# Fitting a nanobody to a PIN domain

How does a binder hold on to a surface made of helices and the loops beside them? Nonpolar side chains need a close fit, while any polar group that gets buried gives up water and needs a new hydrogen-bonding partner. That was the problem posed by this site on a PIN domain-containing protein from Hyphomicrobiales, and the binder was a nanobody of 124 residues. All structures here were computer models, and all effects on binding were calculated from them rather than measured.

Target sequence: MRLLLDTHVAIWTLTAPSRVAPHVFESIGDADNTVLVSAVAVWEIAIKHRLGRPDGPPFSGNEAIGHFQTAGFSLLDVTAGHAAMVERLPPIHADPFDRLMLAQAIMENLQLVTYDRHLARYDVALLTWS

Starting nanobody: QVQLQESGGGLVQAGGSLRLSCATSTHISRLLVMAWFRQAPGKEREFVAVLNIRNDRTDYANSVKNRFTISRDNAKNTVYLQMNSLKPEDTAVYYCAASKSLKMSKDPEDYDNWGQGTQVTVSS

Here is the predicted structure of the unmutated complex.
Amino acid sequence: MRLLLDTHVAIWTLTAPSRVAPHVFESIGDADNTVLVSAVAVWEIAIKHRLGRPDGPPFSGNEAIGHFQTAGFSLLDVTAGHAAMVERLPPIHADPFDRLMLAQAIMENLQLVTYDRHLARYDVALLTWS
Amino acid sequence: QVQLQESGGGLVQAGGSLRLSCATSTHISRLLVMAWFRQAPGKEREFVAVLNIRNDRTDYANSVKNRFTISRDNAKNTVYLQMNSLKPEDTAVYYCAASKSLKMSKDPEDYDNWGQGTQVTVSS
Repeated sequence: MRLLLDTHVAIWTLTAPSRVAPHVFESIGDADNTVLVSAVAVWEIAIKHRLGRPDGPPFSGNEAIGHFQTAGFSLLDVTAGHAAMVERLPPIHADPFDRLMLAQAIMENLQLVTYDRHLARYDVALLTWS
Repeated sequence: QVQLQESGGGLVQAGGSLRLSCATSTHISRLLVMAWFRQAPGKEREFVAVLNIRNDRTDYANSVKNRFTISRDNAKNTVYLQMNSLKPEDTAVYYCAASKSLKMSKDPEDYDNWGQGTQVTVSS
């Protein structure tokens, strides 16, 4: 499988694995799967870590890159094509980070891993447990 | 619950070598991150080495880098610590630890399962 982790899932695999359902975590941990984290997720982490809120990411954007790579995740760059694809998404809801990762998942034919089952309203392959 | 059992400790002269083993009660492919820590008398538990079972990435404490090697044998469900060029300062109880997260952490608080430890004593 080719999986794209949303920001929360990517952080939870490192800090709170019990928040990820066992069958989903097994897929993320399976060496035969390609597991990707978007530069959008790193950007979201950097913004939220700088804010310093108690519920924010426990590491900086640069530390997150290192943690994701040592976990065996590949980083996915954002292209101009990914950014332009966001305009074609239906105006359902979702924050800008989610919408850009959705565009990437659609364009790159990835299964988006998320807790938010409302993203199923988009034409995207999901792996969720909510 | 994963059970971890260390072995291979003992008394060795400075400059000598030992290999520690950490046997696991489950198939090692179900473990994600394995580490070695050590604790000298009156000191806090300190990081030695860490291995990501998924991709074989490793990291080491600076004090042991190029002298110690963490490795695994999937068929034996065992993680090893090869310790070469031992020094009296390496004298400690050595603990094997496992984590359910994918983080290759040097912090003991990030590990869920611990062995009982094995004593290593390096004489001058």

Numbering runs sequentially along each chain, with no antibody scheme. Each round made one or two swaps in the nanobody and was compared with the baseline, the best design up to that point.

## Round 1: K100->N + S101->E

In CDR3, K100 grazed the target's P17 and F25, while S101 rested against its L14 and P17. With K100->N + S101->E, predicted binding was sharply reduced, and no reliable binding pose emerged. Placing a carboxylate beside nonpolar residues may have been costly, but the swaps could not be judged separately.

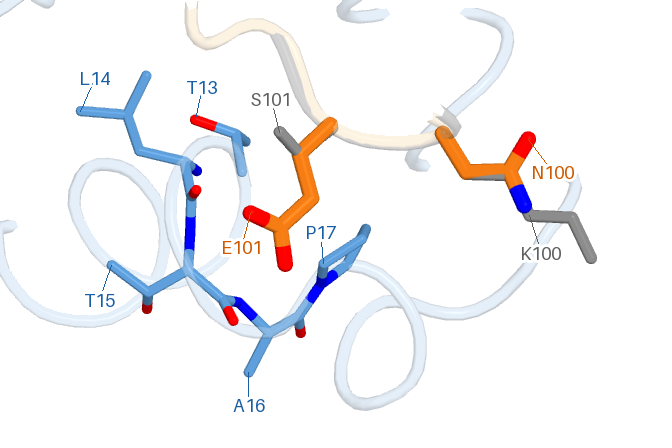
S101->E + K100->N laid onto the earlier design's pose near target T13 to P17, with old side chains gray, new ones orange and target residues blue. Here and below, any dashes link polar atoms that lie close in one sampled model; some don't hold up in repeat predictions, and the text doesn't count them.

## Round 2: R54->S + K103->Q

R54, in CDR2, hydrogen-bonded to the backbone of target I28 and N33 and touched G29 and A31. CDR3's K103 lay against target L14 and H67. R54->S + K103->Q was a far poorer predicted binder, with no dependable pose. Serine probably could not reach the backbone groups that arginine had, though the lysine's loss may also have counted.

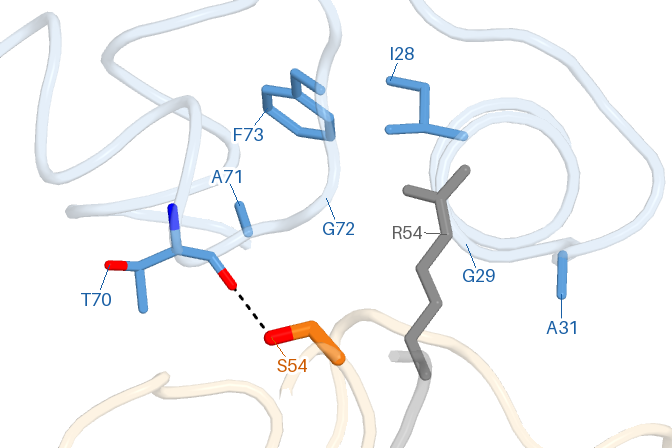
R54->S with target I28, G29, A31 and T70 to F73.

## Round 3: R57->Q + S101->Y

This pair replaced R57, a CDR2 contact with target T70, and S101, next to target L14 and P17. It was predicted to weaken binding severely, and the complex could not be modelled with confidence. A rigid aromatic ring may have been hard to fit at 101, although either swap could have been responsible.

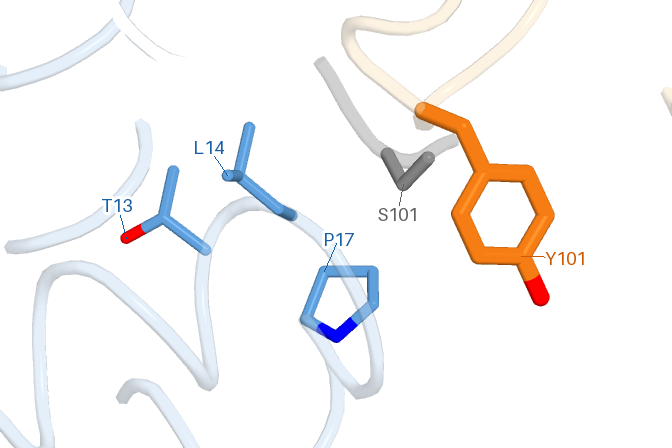
S101->Y with target T13, L14 and P17.

## Round 4: R54->L + K103->I

Branched hydrocarbons replaced R54, with its bonds to the target backbone, and K103, the neighbour of target L14 and H67. Predicted binding fell steeply, leaving no trustworthy pose. A leucine side chain cannot donate hydrogen bonds, so nonpolar bulk may have been no substitute for arginine. As in round 2, the pair also removed two positive charges.

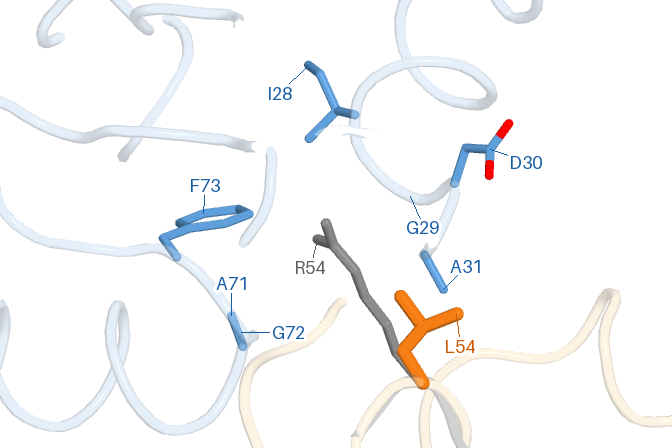
R54->L laid onto the earlier design's pose, with target I28 to A31 and A71 to F73.

## Round 5: N52->R + R54->Q

Both old CDR2 residues hydrogen-bonded to the target backbone, N52 at T70 and R54 at I28 and N33. N52->R + R54->Q gave a much poorer predicted binder that lacked a convincing pose. Adding an arginine nearby did not make up for removing one. Every pair that replaced R54 had now fared badly, suggesting that it was an anchor, though it was never changed alone.

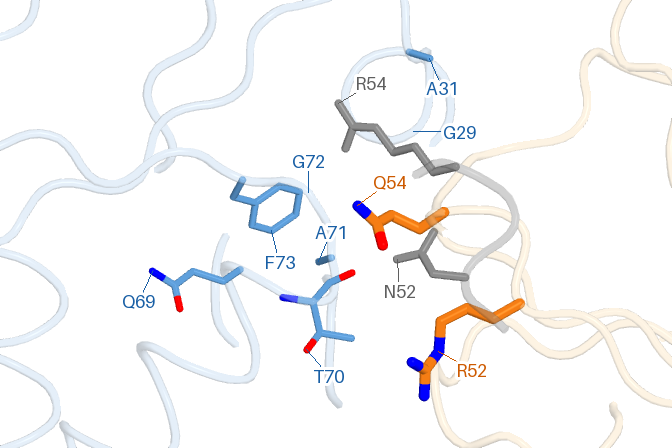
R54->Q + N52->R with target G29, A31 and Q69 to F73.

## Round 6: L32->M + L102->F

L32, in CDR1, touched target F25. L102, in CDR3, sat against target F25, A71 and F73 and made a backbone-to-backbone hydrogen bond with T13. L32->M + L102->F improved predicted binding and became the baseline.

F102 kept all of those interactions and added packing against target T13, I28 and G29. M32 reached G29 as well as F25, while the nanobody's S101 lost its packing with target L14. The larger ring probably filled this nonpolar patch more completely, but the gain belonged to the pair.

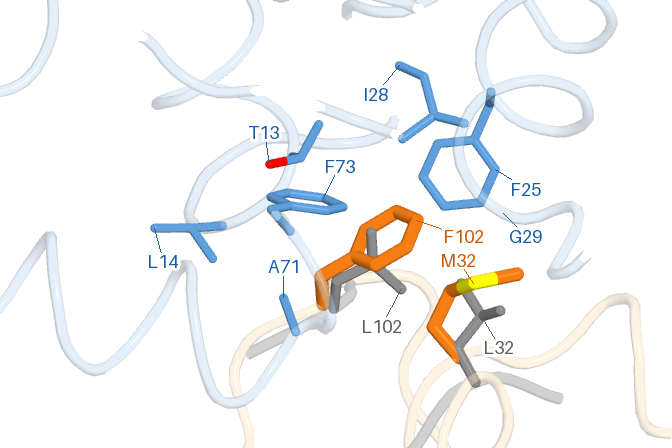
L102->F + L32->M with target T13, L14, F25, I28, G29, A71 and F73.

## Round 7: N52->L + K100->R

N52 still bonded to the backbone of target T70, and K100 now lay against target P17. Together, N52->L + K100->R were predicted to strengthen binding, and both were carried forward.

L52 traded the hydrogen bond for contact with target A71, and R100 spanned target P17 and F25. Elsewhere, the nanobody's R30 formed a salt bridge with target E26, and its R54 gained contact with target F73. Leucine plausibly suited alanine's methyl group, and arginine's flat tip the two rings, but neither swap was tested alone.

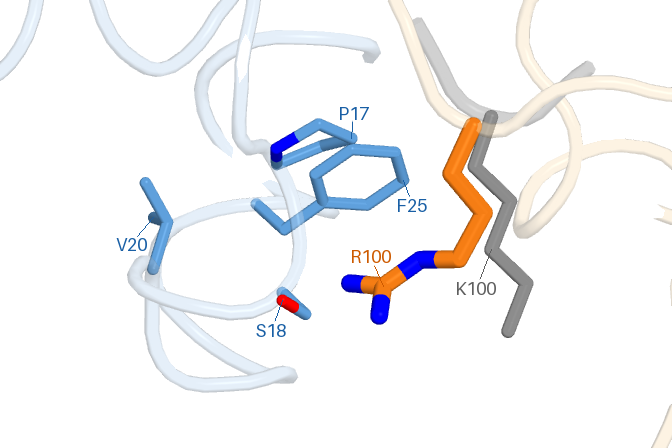
K100->R with target P17, S18, V20 and F25.

## Round 8: N55->R + S101->R

N55 hydrogen-bonded to the backbone of target T70. S101 now bonded to that of target L14 and touched P17. With arginine at both positions, predicted binding was greatly reduced and the pose became uncertain. Long, charged side chains may have been unable to reproduce these short-range bonds.

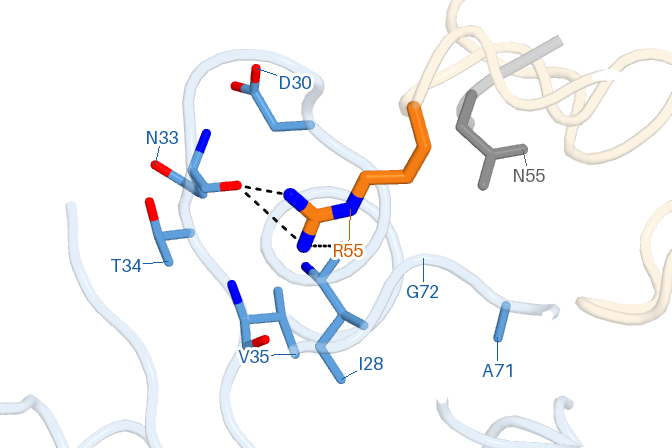
N55->R with target I28, D30, N33 to V35, A71 and G72.

## Round 9: I53->Y

I53, in CDR2, made no consistent contact with the target. I53->Y produced a better predicted binder, which took over as the baseline. The tyrosine only brushed target G29, too little to explain the gain. It may have helped to position its neighbour, R54.

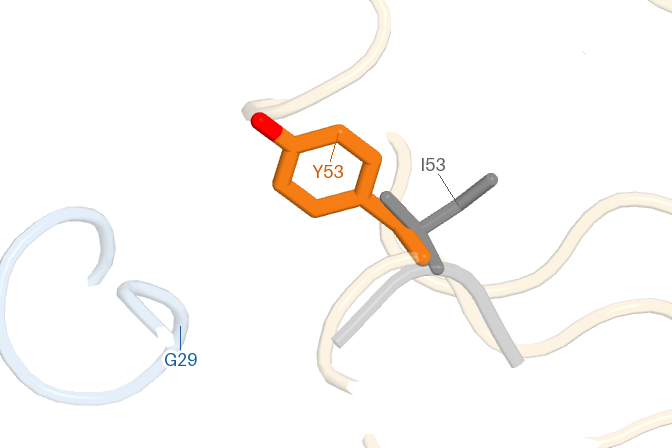
I53->Y with target G29.

## Round 10: Y53->W

Tryptophan replaced the tyrosine that skimmed target G29. Predicted binding was reduced. W53 found no lasting contact, and the nanobody's R54 lost touch with target A31. Perhaps the bulkier ring system disturbed the loop that held the arginine.

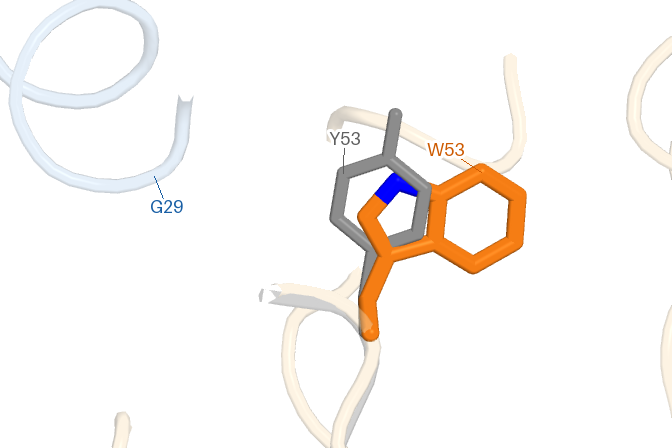
Y53->W with target G29.

## Round 11: M32->L

M32, lying against target F25, was returned to the original leucine. This single swap was predicted to weaken binding by a large margin.

L32 still touched F25, but the nanobody's R54 lost target A31 and its R100 lost target P17. Leucine's branched shape may have shifted how the loops sat on the target. Methionine therefore mattered in this baseline, although its own contact did not show why.

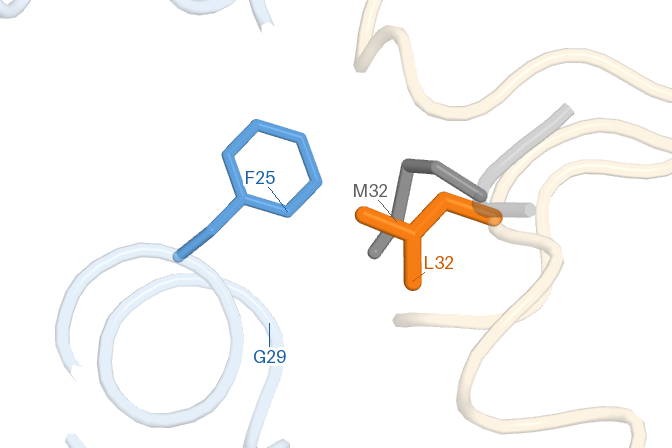
M32->L with target F25 and G29.

## Round 12: M32->Q + S101->M

M32 touched target F25, and S101 was hydrogen-bonded to the backbone of target T13 and L14. After M32->Q + S101->M, predicted binding was essentially unchanged, so the baseline stayed.

Q32 kept the F25 contact, perhaps because glutamine is unbranched near the backbone, like methionine. M101 exchanged hydrogen bonds for packing against target L14, T15 and P17. Position 101 could thus hold a larger, flexible, uncharged residue, though one swap may have offset the other.

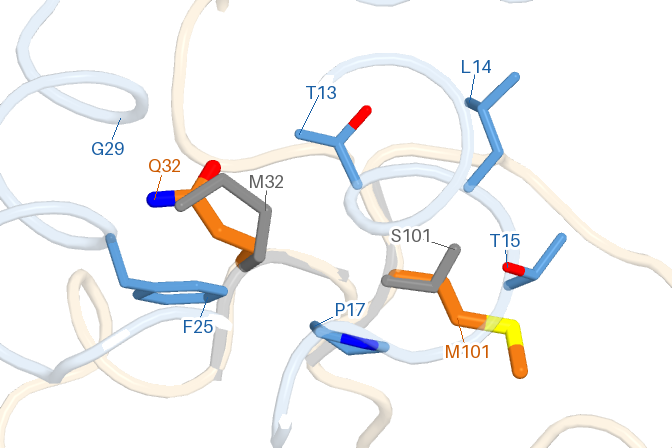
S101->M + M32->Q with target T13, L14, T15, P17, F25 and G29.

## Round 13: K103->R

K103 ran alongside target L14 and H67. Arginine in its place made neither a better nor a poorer predicted binder and was not kept. It touched the same residues, suggesting that either long, positively charged side chain could serve.

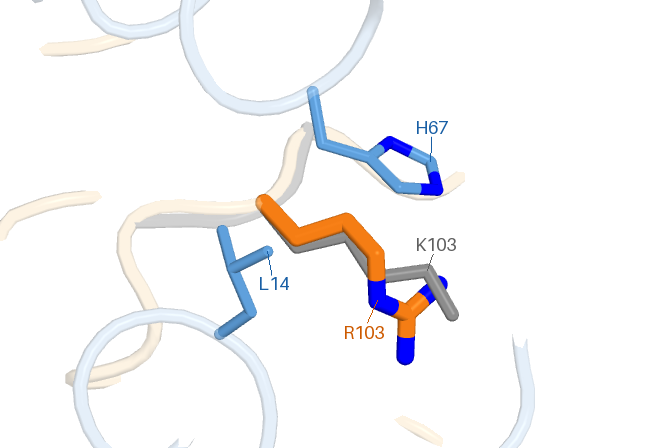
K103->R with target L14 and H67.

## Round 14: N55->E + R57->K

Both old residues met target T70, N55 through a hydrogen bond to its backbone and R57 through packing. N55->E + R57->K cut predicted binding drastically, and no credible pose remained. Unlike asparagine, charged glutamate has no side-chain donor for a backbone carbonyl, which made it the likelier cause.

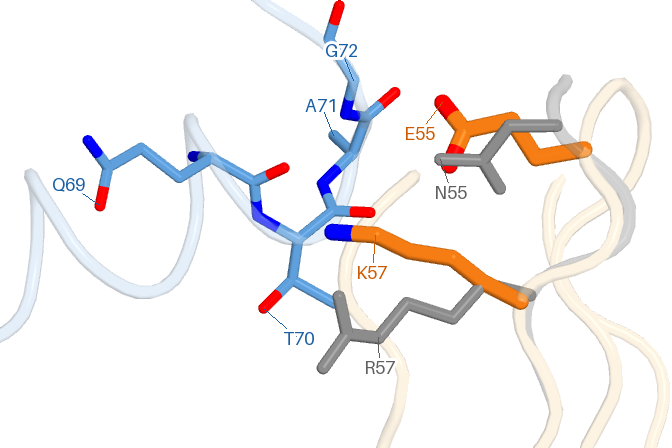
N55->E + R57->K laid onto the earlier design's pose, with target Q69 to G72.

## Round 15: R57->K + K103->R

These swaps conserved charge at R57, beside target T70, and at K103, beside target L14 and H67. Predicted binding held about level, and neither was adopted. Both new residues kept the old contacts. Since lysine was tolerated at 57 here, N55->E probably drove the loss in round 14.

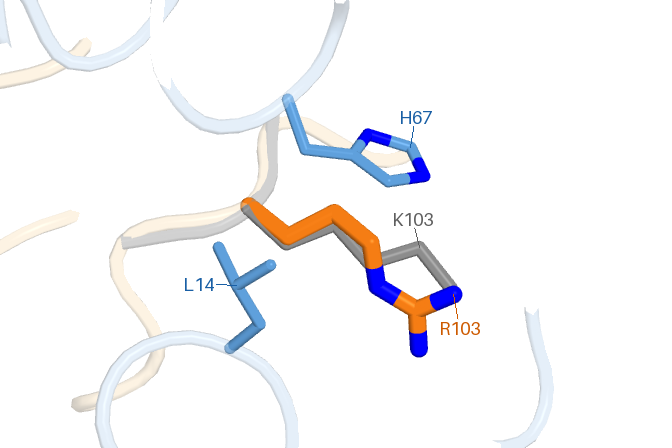
K103->R with target L14 and H67.

## Round 16: R57->L + R100->N

R57 leaned on target T70, and R100 covered target P17 and F25. R57->L + R100->N was a poorer predicted binder.

L57 still met T70, but N100 reached only P17, and the nanobody's R54 lost target A31. Asparagine was probably too short to span both rings, though the swap at 57 or the lower positive charge could have contributed.

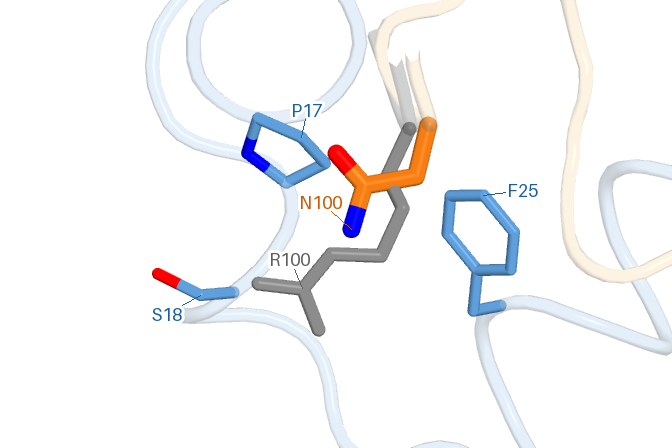
R100->N with target P17, S18 and F25.

## What this target wants

The best design was the one from round 9, carrying L32->M + N52->L + I53->Y + K100->R + L102->F. Its predicted binding was far better than the starting nanobody's, and its modelled interface was of moderate confidence.

Final nanobody: QVQLQESGGGLVQAGGSLRLSCATSTHISRLMVMAWFRQAPGKEREFVAVLLYRNDRTDYANSVKNRFTISRDNAKNTVYLQMNSLKPEDTAVYYCAASRSFKMSKDPEDYDNWGQGTQVTVSS

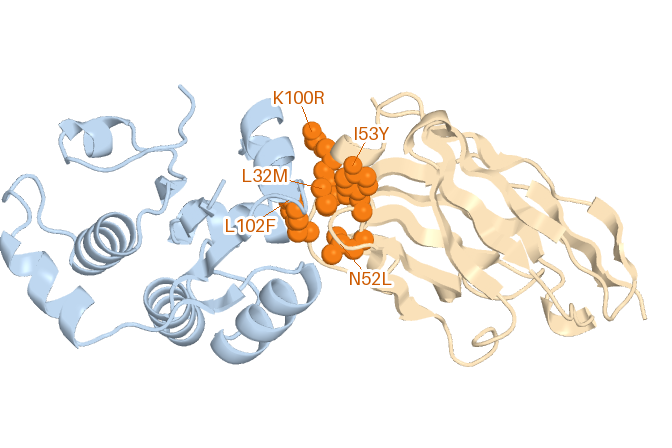
The whole final complex, with the target pale blue, the nanobody pale orange and side chains that differ from the start as orange spheres.

The predictions favored a nonpolar centre flanked by hydrogen bonds to the target backbone. At the centre, they favored an aromatic F102 against target T13, F25, I28, G29, A71 and F73, with flexible M32 beside target F25 and L52 against target A71. On the flanks, they favored keeping R54, which finally bonded to the backbone of target I28, N33 and G72, and N55, bonded to that of T70. Between L52 and R54, tyrosine was preferred.

Around the edge, the favored design had R100 across target P17 and F25, R30 paired with target E26, and M104 against target T70. Lysine and arginine did equally well at 57 and 103, and 101 accepted serine or, alongside Q32, methionine.

The clearest things to avoid were leucine at 32 and tryptophan at 53, each tested alone. On the weaker evidence of paired swaps, the predictions also argued against replacing R54, shortening R100, putting a charge at 55, or putting a charge or tyrosine at 101.